# Tuning an antibody against a TonB C-terminal domain

The target is a TonB C-terminal domain-containing protein from Helicobacteraceae, possibly just one domain of it, and the binder is an antibody Fv.

Target sequence: MGEEEQEFLEDNLRTIGAITQRYLKYPSIAGQLGQEGINAVEFYLHPNGDISDLRLIRSVGYTLLDKNSLKTIEVAYKDYPRPKTKTKIRIKVYYKIYGR

Starting design: VH: EVQLQESGPSLVKPSQTLSLTCSVTGDSNGDDYWSWIRKFPGNKLEYMGYIAYDGSTGYHPSLKSRISITRDTSKNQHYLQLSSVTTEDTATYYCANFDNGYWGEGTLVTVSA VL: DIVLTQSPATLSVTPGDSVSLSCRASQSISVYLHWYQQKSHESPRLLIKYASTLESGIPSRFSGSGSGTDFTLSINSVETEDFGMYFCQQDETDLYTFGGGTKLEIK

The two are predicted to dock like this:
Amino acid sequence: MGEEEQEFLEDNLRTIGAITQRYLKYPSIAGQLGQEGINAVEFYLHPNGDISDLRLIRSVGYTLLDKNSLKTIEVAYKDYPRPKTKTKIRIKVYYKIYGR
Amino acid sequence: EVQLQESGPSLVKPSQTLSLTCSVTGDSNGDDYWSWIRKFPGNKLEYMGYIAYDGSTGYHPSLKSRISITRDTSKNQHYLQLSSVTTEDTATYYCANFDNGYWGEGTLVTVSA
Amino acid sequence: DIVLTQSPATLSVTPGDSVSLSCRASQSISVYLHWYQQKSHESPRLLIKYASTLESGIPSRFSGSGSGTDFTLSINSVETEDFGMYFCQQDETDLYTFGGGTKLEIK
Repeated sequence: MGEEEQEFLEDNLRTIGAITQRYLKYPSIAGQLGQEGINAVEFYLHPNGDISDLRLIRSVGYTLLDKNSLKTIEVAYKDYPRPKTKTKIRIKVYYKIYGR
Repeated sequence: EVQLQESGPSLVKPSQTLSLTCSVTGDSNGDDYWSWIRKFPGNKLEYMGYIAYDGSTGYHPSLKSRISITRDTSKNQHYLQLSSVTTEDTATYYCANFDNGYWGEGTLVTVSA
Repeated sequence: DIVLTQSPATLSVTPGDSVSLSCRASQSISVYLHWYQQKSHESPRLLIKYASTLESGIPSRFSGSGSGTDFTLSINSVETEDFGMYFCQQDETDLYTFGGGTKLEIK
């Protein structure tokens, strides 16, 4: 990993996580079924703001939550900060039902 | 790459159960989110429901009392059953992998006395 | 159910014309709107995902715009292979619905 990539991650990974969480919607059926957990996704973020190679790298074990994480990235990425060079992003997505 | 093929009877009598099989071949990249869609005369599309790799299903509310989607992982097959059919269920039925944009070629099922 | 209303029902054009197809949702679906093309005797093909993202392999003359309830598919300089049916589809929920379609036909 180059110096520009490392600097971008240090400066922006929290922001990317926050933007991702802002777009996250709990799937209605998953919430009704009490499905919770953490999955992880990986993608490349390009200088022009596009993403490529989006994939699930760790499943939470529930299809509805795993697919929802991928869907969330497909919507949220347009608001991510843009790196100077193609940068690999790995983020965790948290699903927790509060008040239960 | 994924290939999907629908099979089953092309003619079903009213009040009977429509039963179709989707046979899946090829590499789905681990995505087992399988759907059934139908196209009525006049080109209207209706999403009927899905089955996912964890066995969970979701059904169109208007069909919920009559529809069942199941799978046999050892055969790499998914099944549609629609009970109590009427002539209004005449349509071309597709199975699909929506995330990869793959659809079967479709099979016309006619419901007629 | 989220109802998607497409207009016009039929659009007759000459190759080289530019056109816009409308899809209106009965409630906000944010950007969770996708466009499909279905040619005669073929299965539907995904063109645009999430309102404006062009699917890989789709010609750049296709573009999408909109959010909330009003969405547009635009085709700049229609080619002869573009004639057929166009459907919008939403996945704001996991139980998808489709619009009624717009037929694009040669004038």

All structures and outcomes here are computed, and none has been tested at the bench. H: and L: mark the binder's heavy and light chains, each numbered sequentially, and residues without a prefix belong to the target.

The starting design sits on a mostly helical, lysine-rich surface. H:A52, H:Y53 and H:D54 gather around T63, while H:Y33 and H:D99 meet K67. Further along, L:V31, L:Y32 and L:Y50 cover the patch formed by K71 and V75. Salt bridges join L:K49 to E74 and L:E92 to the loop residue K25. Each mutant is compared with the parent, the best design up to that point.

## 1. L:S52->W

L:S52, in CDR-L2, hydrogen-bonds to K78. With tryptophan here, the mutant is inferior by the score. The model can no longer place the antibody with confidence, perhaps because the large ring has too little room beside K78.

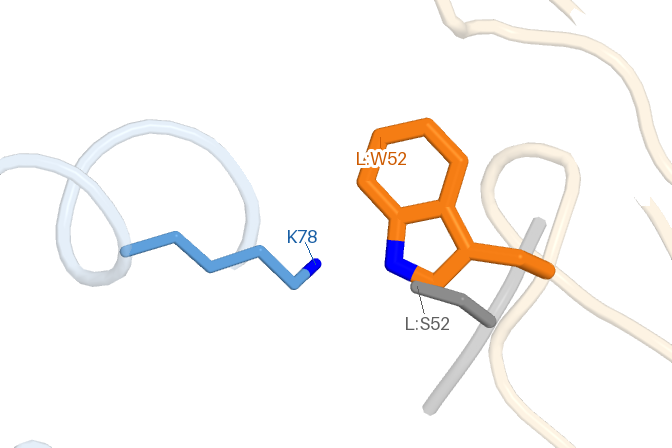
L:S52->W beside target K78, with the old side chain gray, the new one orange and the target blue. The close-ups each come from a single predicted structure, whose polar contacts are dashed; the discussion ignores those that don't recur across predictions.

## 2. H:D31->L

H:D31, in CDR-H1, only grazes K67. The leucine mutant scores as inferior, and no reliable pose emerges. So faint a contact hardly explains this, though a greasy side chain may be ill suited to a spot near a lysine.

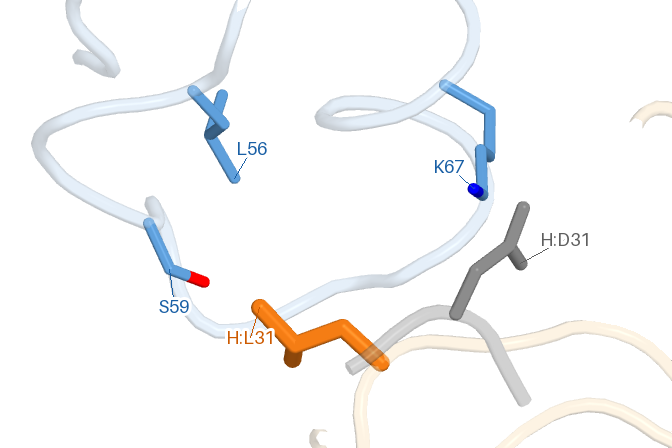
H:D31->L laid onto the parent's pose, with target L56, S59 and K67.

## 3. L:D94->S

L:D94, in CDR-L3, just brushes P27 and L64. By the score, serine is inferior. The docking becomes uncertain, possibly because a shorter, uncharged side chain gives up what little hold aspartate has.

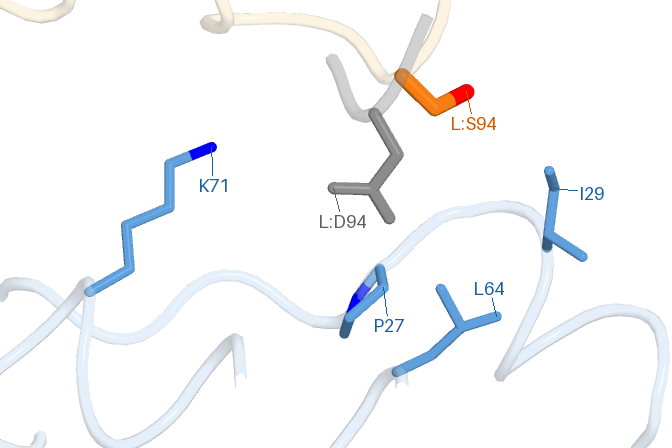
L:D94->S laid onto the parent's pose, with target P27, I29, L64 and K71.

## 4. L:D94->E

The same aspartate, at the fringe of P27 and L64, now becomes glutamate. This mutant is superior by the score and becomes the parent.

L:E94 rests against both P27 and L64, and nearby L:D91 gains packing and a salt bridge with K71. The extra methylene probably supplies the reach to meet these nonpolar residues while keeping the charge.

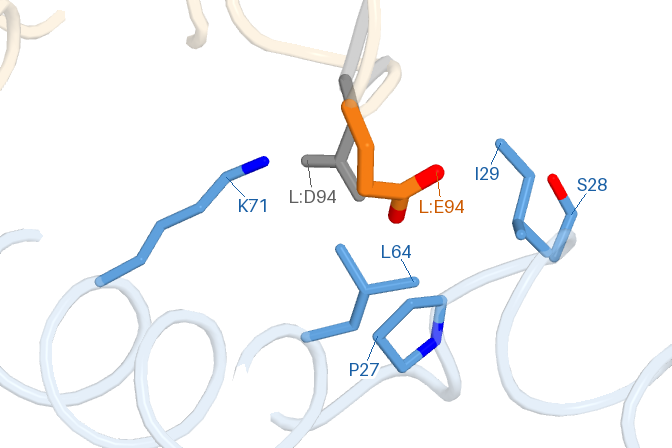
L:D94->E among target P27, S28, I29, L64 and K71.

## 5. L:E92->W

L:E92 forms a salt bridge with K25. The score ranks the tryptophan mutant superior, and the substitution is carried forward.

L:W92 lies against K25 and hydrogen-bonds to it through its own backbone. Elsewhere, H:D54 gains a backbone hydrogen bond to T63, while L:Y50 loses its packing on K71. Lysine has a long hydrocarbon stem, and covering it with a ring may be worth more than an exposed charge pair.

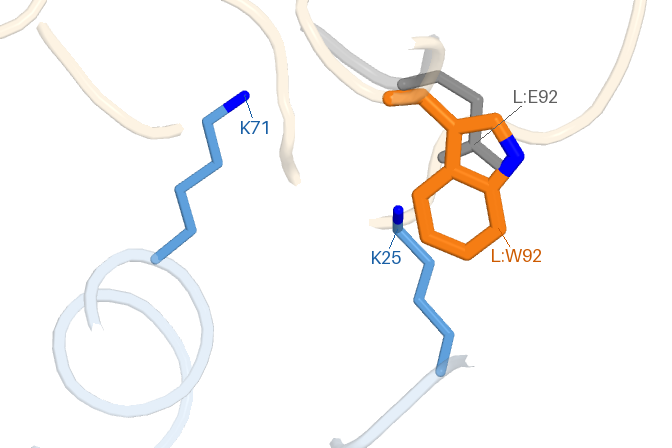
L:E92->W with target K25 and K71.

## 6. H:Y53->D

H:Y53, in CDR-H2, leans on T63 and hydrogen-bonds to D66. Aspartate proves superior by the score, giving a new parent.

H:D53 itself scarcely reaches T63, but its neighbors do more. H:D32 forms a salt bridge with K67, H:Y33 packs against L64, and H:D54 against T63. Removing the ring plausibly lets the heavy-chain loops settle closer.

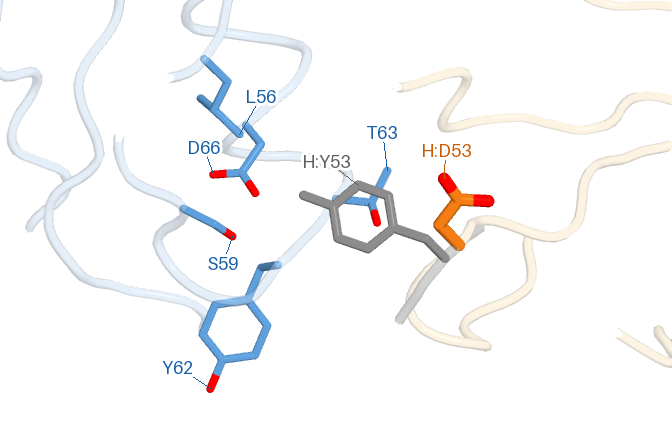
H:Y53->D with target L56, S59, Y62, T63 and D66.

## 7. H:D32->N, L:T53->S and L:W92->Y

In the parent, H:D32 packs and pairs with K67, L:T53 hydrogen-bonds to K78, and L:W92 holds K25. The triple mutant is far inferior by the score.

The antibody shifts, and none of the new residues keeps a steady contact. The salt bridges from H:D99 to K67 and L:K49 to E74 disappear, as does the bond from L:S52 to K78. Each substitution is chemically modest, but together they disturb separate anchors, and the blame cannot be assigned to one.

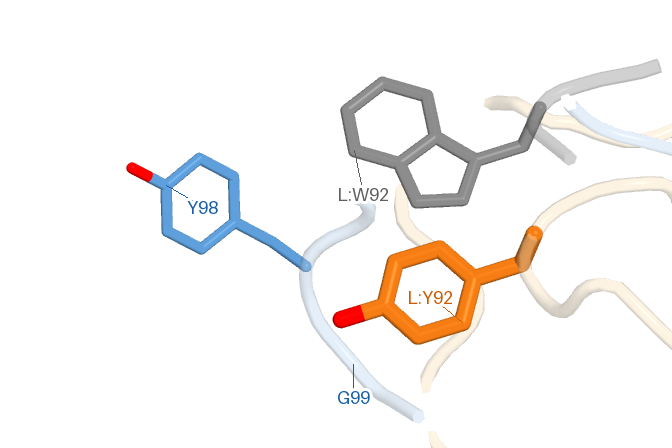
L:W92->Y with target Y98 and G99, the parent laid onto the mutant's pose.

## 8. L:T93->E

L:T93 has no lasting contact with the target. With glutamate, the mutant is about level by the score, so the parent stays.

L:E93 hydrogen-bonds to S28, and the backbone of L:D91 gains a bond to K71. Such bonds may only just repay the cost of displacing water.

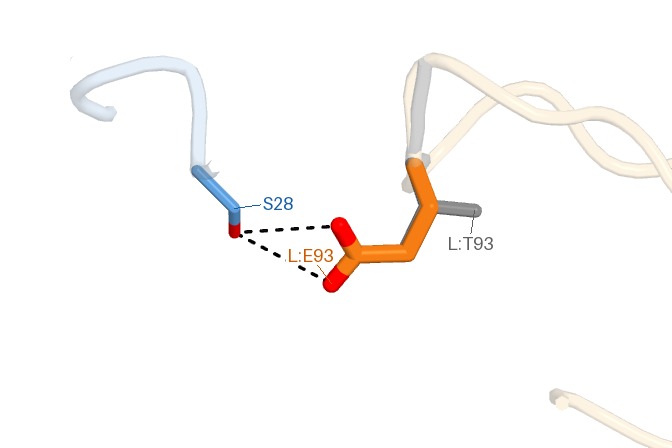
L:T93->E beside target S28.

## 9. L:S52->A

This substitution removes the hydroxyl that bonds L:S52 to K78. The score is essentially unchanged, and the parent is kept.

L:A52 is left barely in reach of K78. The hydrogen bond therefore looks dispensable, which suggests that tryptophan's trouble here comes from its bulk.

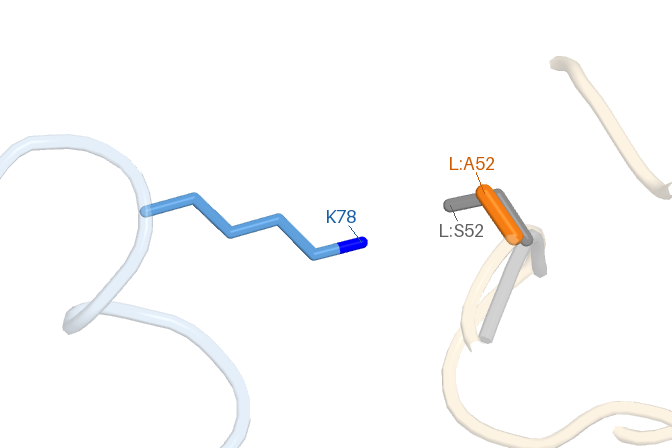
L:S52->A beside target K78.

## 10. L:L95->D

L:L95 makes only glancing contact with I29. The aspartate mutant comes out far inferior by the score, with no dependable pose.

The lost contact seems too small to account for that. The leucine may help support CDR-L3, or a charge may be costly next to the nonpolar I29.

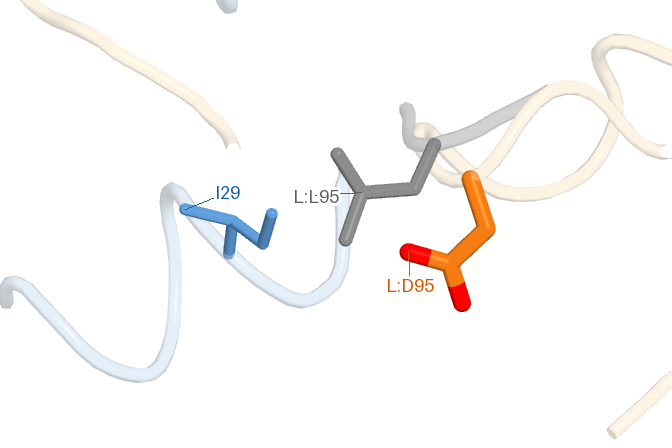
L:L95->D laid onto the parent's pose, with target I29.

## 11. H:D31->S, H:Y33->F and L:T93->E

H:Y33 packs against T63, L64 and K67, while H:D31 and L:T93 have no steady partners in this parent. The combination is superior by the score, and all three substitutions are carried forward.

H:S31 lightly touches T63, H:F33 keeps L64 and K67, and L:E93 again bonds to S28. L:D91 gains its backbone bond to K71, but H:D32 loses its salt bridge with K67 and L:Y32 its packing on K25.

Since L:T93->E alone makes little difference, the gain probably involves the heavy-chain substitutions. Phenylalanine may suit the nonpolar L64, but neither heavy-chain change is tested alone.

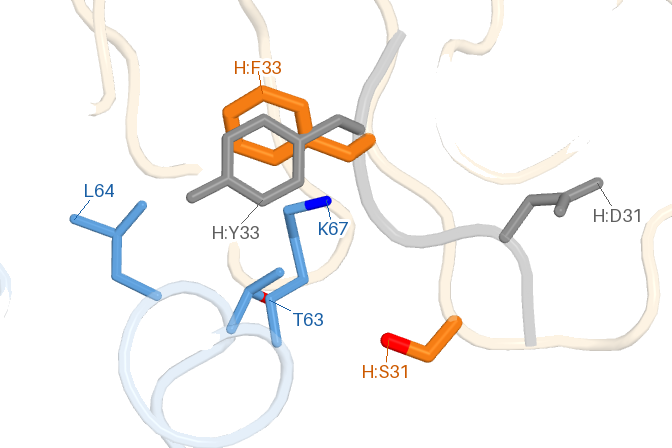
H:Y33->F and H:D31->S with target T63, L64 and K67.

## 12. H:F98->L

H:F98, in CDR-H3, makes no consistent contact with the target. By the score, leucine is on a par with it, and the parent stands. H:L98 also stays clear of the target, so either hydrophobic residue seems to serve.

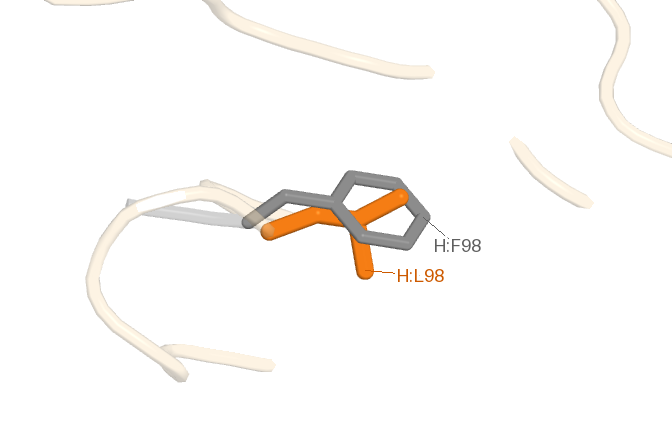
H:F98->L, with no target residue close enough to draw.

## 13. L:K49->Q, L:T53->A and L:D91->G

The framework residue L:K49 pairs with E74, L:T53 hydrogen-bonds to K78, and L:D91 holds K71 by a salt bridge and a backbone bond. The score puts this mutant far inferior to the parent, and its placement is unreliable.

Stripping these polar links together probably leaves the light chain poorly anchored, and glycine may also loosen CDR-L3. The individual effects cannot be separated.

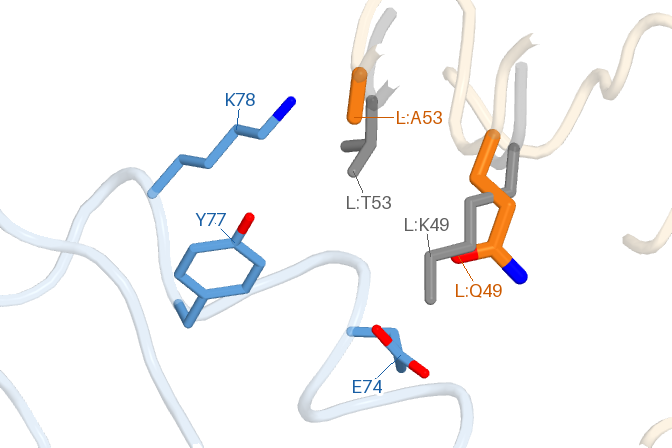
L:T53->A and L:K49->Q laid onto the parent's pose, with target E74, Y77 and K78.

## 14. H:N29->V

H:N29, in CDR-H1, has no stable partner on the target. The valine mutant is far inferior by the score.

H:V29 makes no steady contact either, but the interface rearranges. H:D32 regains its salt bridge with K67, H:F33 packs on T63, and H:D53 hydrogen-bonds to T63. Meanwhile, H:Y50 leaves L64, H:A52 leaves T63, and H:D54 loses its backbone bond to T63. Asparagine allows backbone shapes that branched valine resists, so an altered loop is a plausible cause.

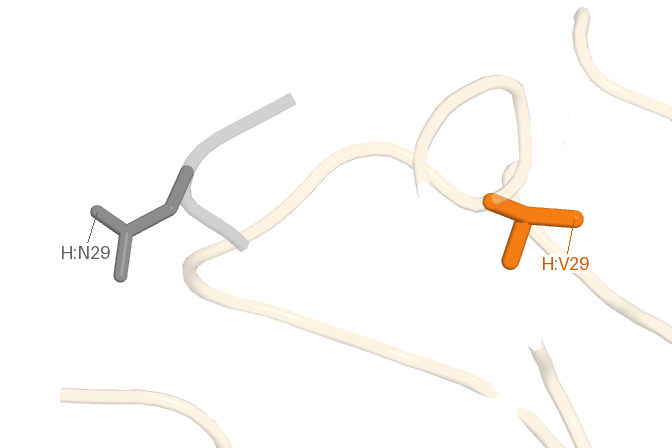
H:N29->V, with the parent laid onto the mutant's pose and no target residue close enough to draw.

## 15. H:F33->A, L:E93->T and L:E94->D

H:F33 covers L64 and K67, and L:E93 bonds to S28. L:E94 packs against P27, I29 and L64 and hydrogen-bonds to the backbone of S28 and I29. Changing all three gives a mutant far inferior by the score, with no trustworthy pose.

The earlier single substitutions suggest that shortening L:E94 costs more than reverting L:E93. Losing the ring of H:F33 may add to the damage, but is not isolated here.

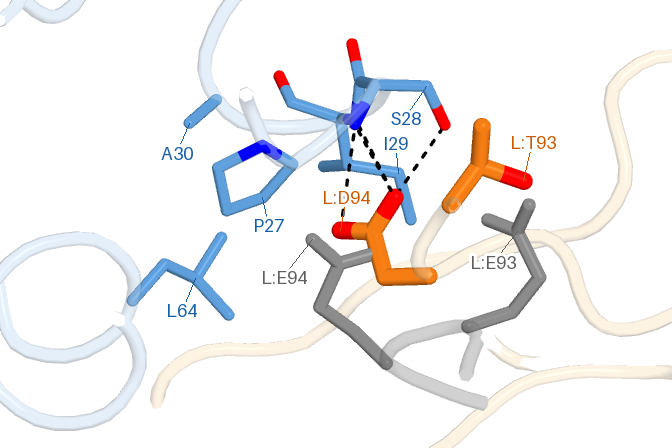
L:E94->D and L:E93->T laid onto the parent's pose, with target P27, S28, I29, A30 and L64.

## The best design

Mutant 11 is the best overall. It is far superior to the start by the score, and its predicted interface is confident. It carries H:D31->S, H:Y33->F, H:Y53->D, L:E92->W, L:T93->E and L:D94->E.

Final design: VH: EVQLQESGPSLVKPSQTLSLTCSVTGDSNGSDFWSWIRKFPGNKLEYMGYIADDGSTGYHPSLKSRISITRDTSKNQHYLQLSSVTTEDTATYYCANFDNGYWGEGTLVTVSA VL: DIVLTQSPATLSVTPGDSVSLSCRASQSISVYLHWYQQKSHESPRLLIKYASTLESGIPSRFSGSGSGTDFTLSINSVETEDFGMYFCQQDWEELYTFGGGTKLEIK

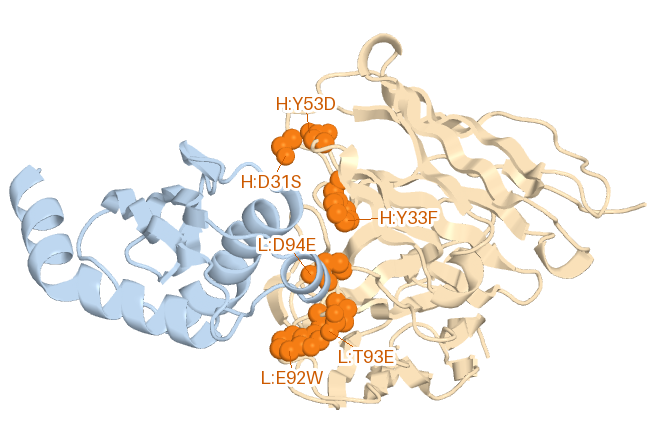
The final complex, with the target pale blue, the binder pale orange and the side chains that differ from the start as orange spheres.

## What this target wants

The predictions favor aromatic rings against the target's lysine stems and nonpolar patches: H:F33 on L64 and K67, H:Y50 on L64, L:W92 on K25, and L:Y32 and L:Y50 around V75. At L:94 they favor glutamate, long enough to pack on P27 and L64 and bond to the backbone of S28 and I29.

Complementary charges complete the modelled interface, with H:D99 at K67, L:D91 at K71 and L:K49 at E74. Near T63, compact residues at H:52 to H:54 fare well, and L:52 can be serine or alanine.

The predictions argue against bulk at L:52, leucine at H:31, a short side chain at L:94, and removing several anchors at once. They also favor keeping H:N29 and L:L95, which appear to matter despite little or no contact with the target.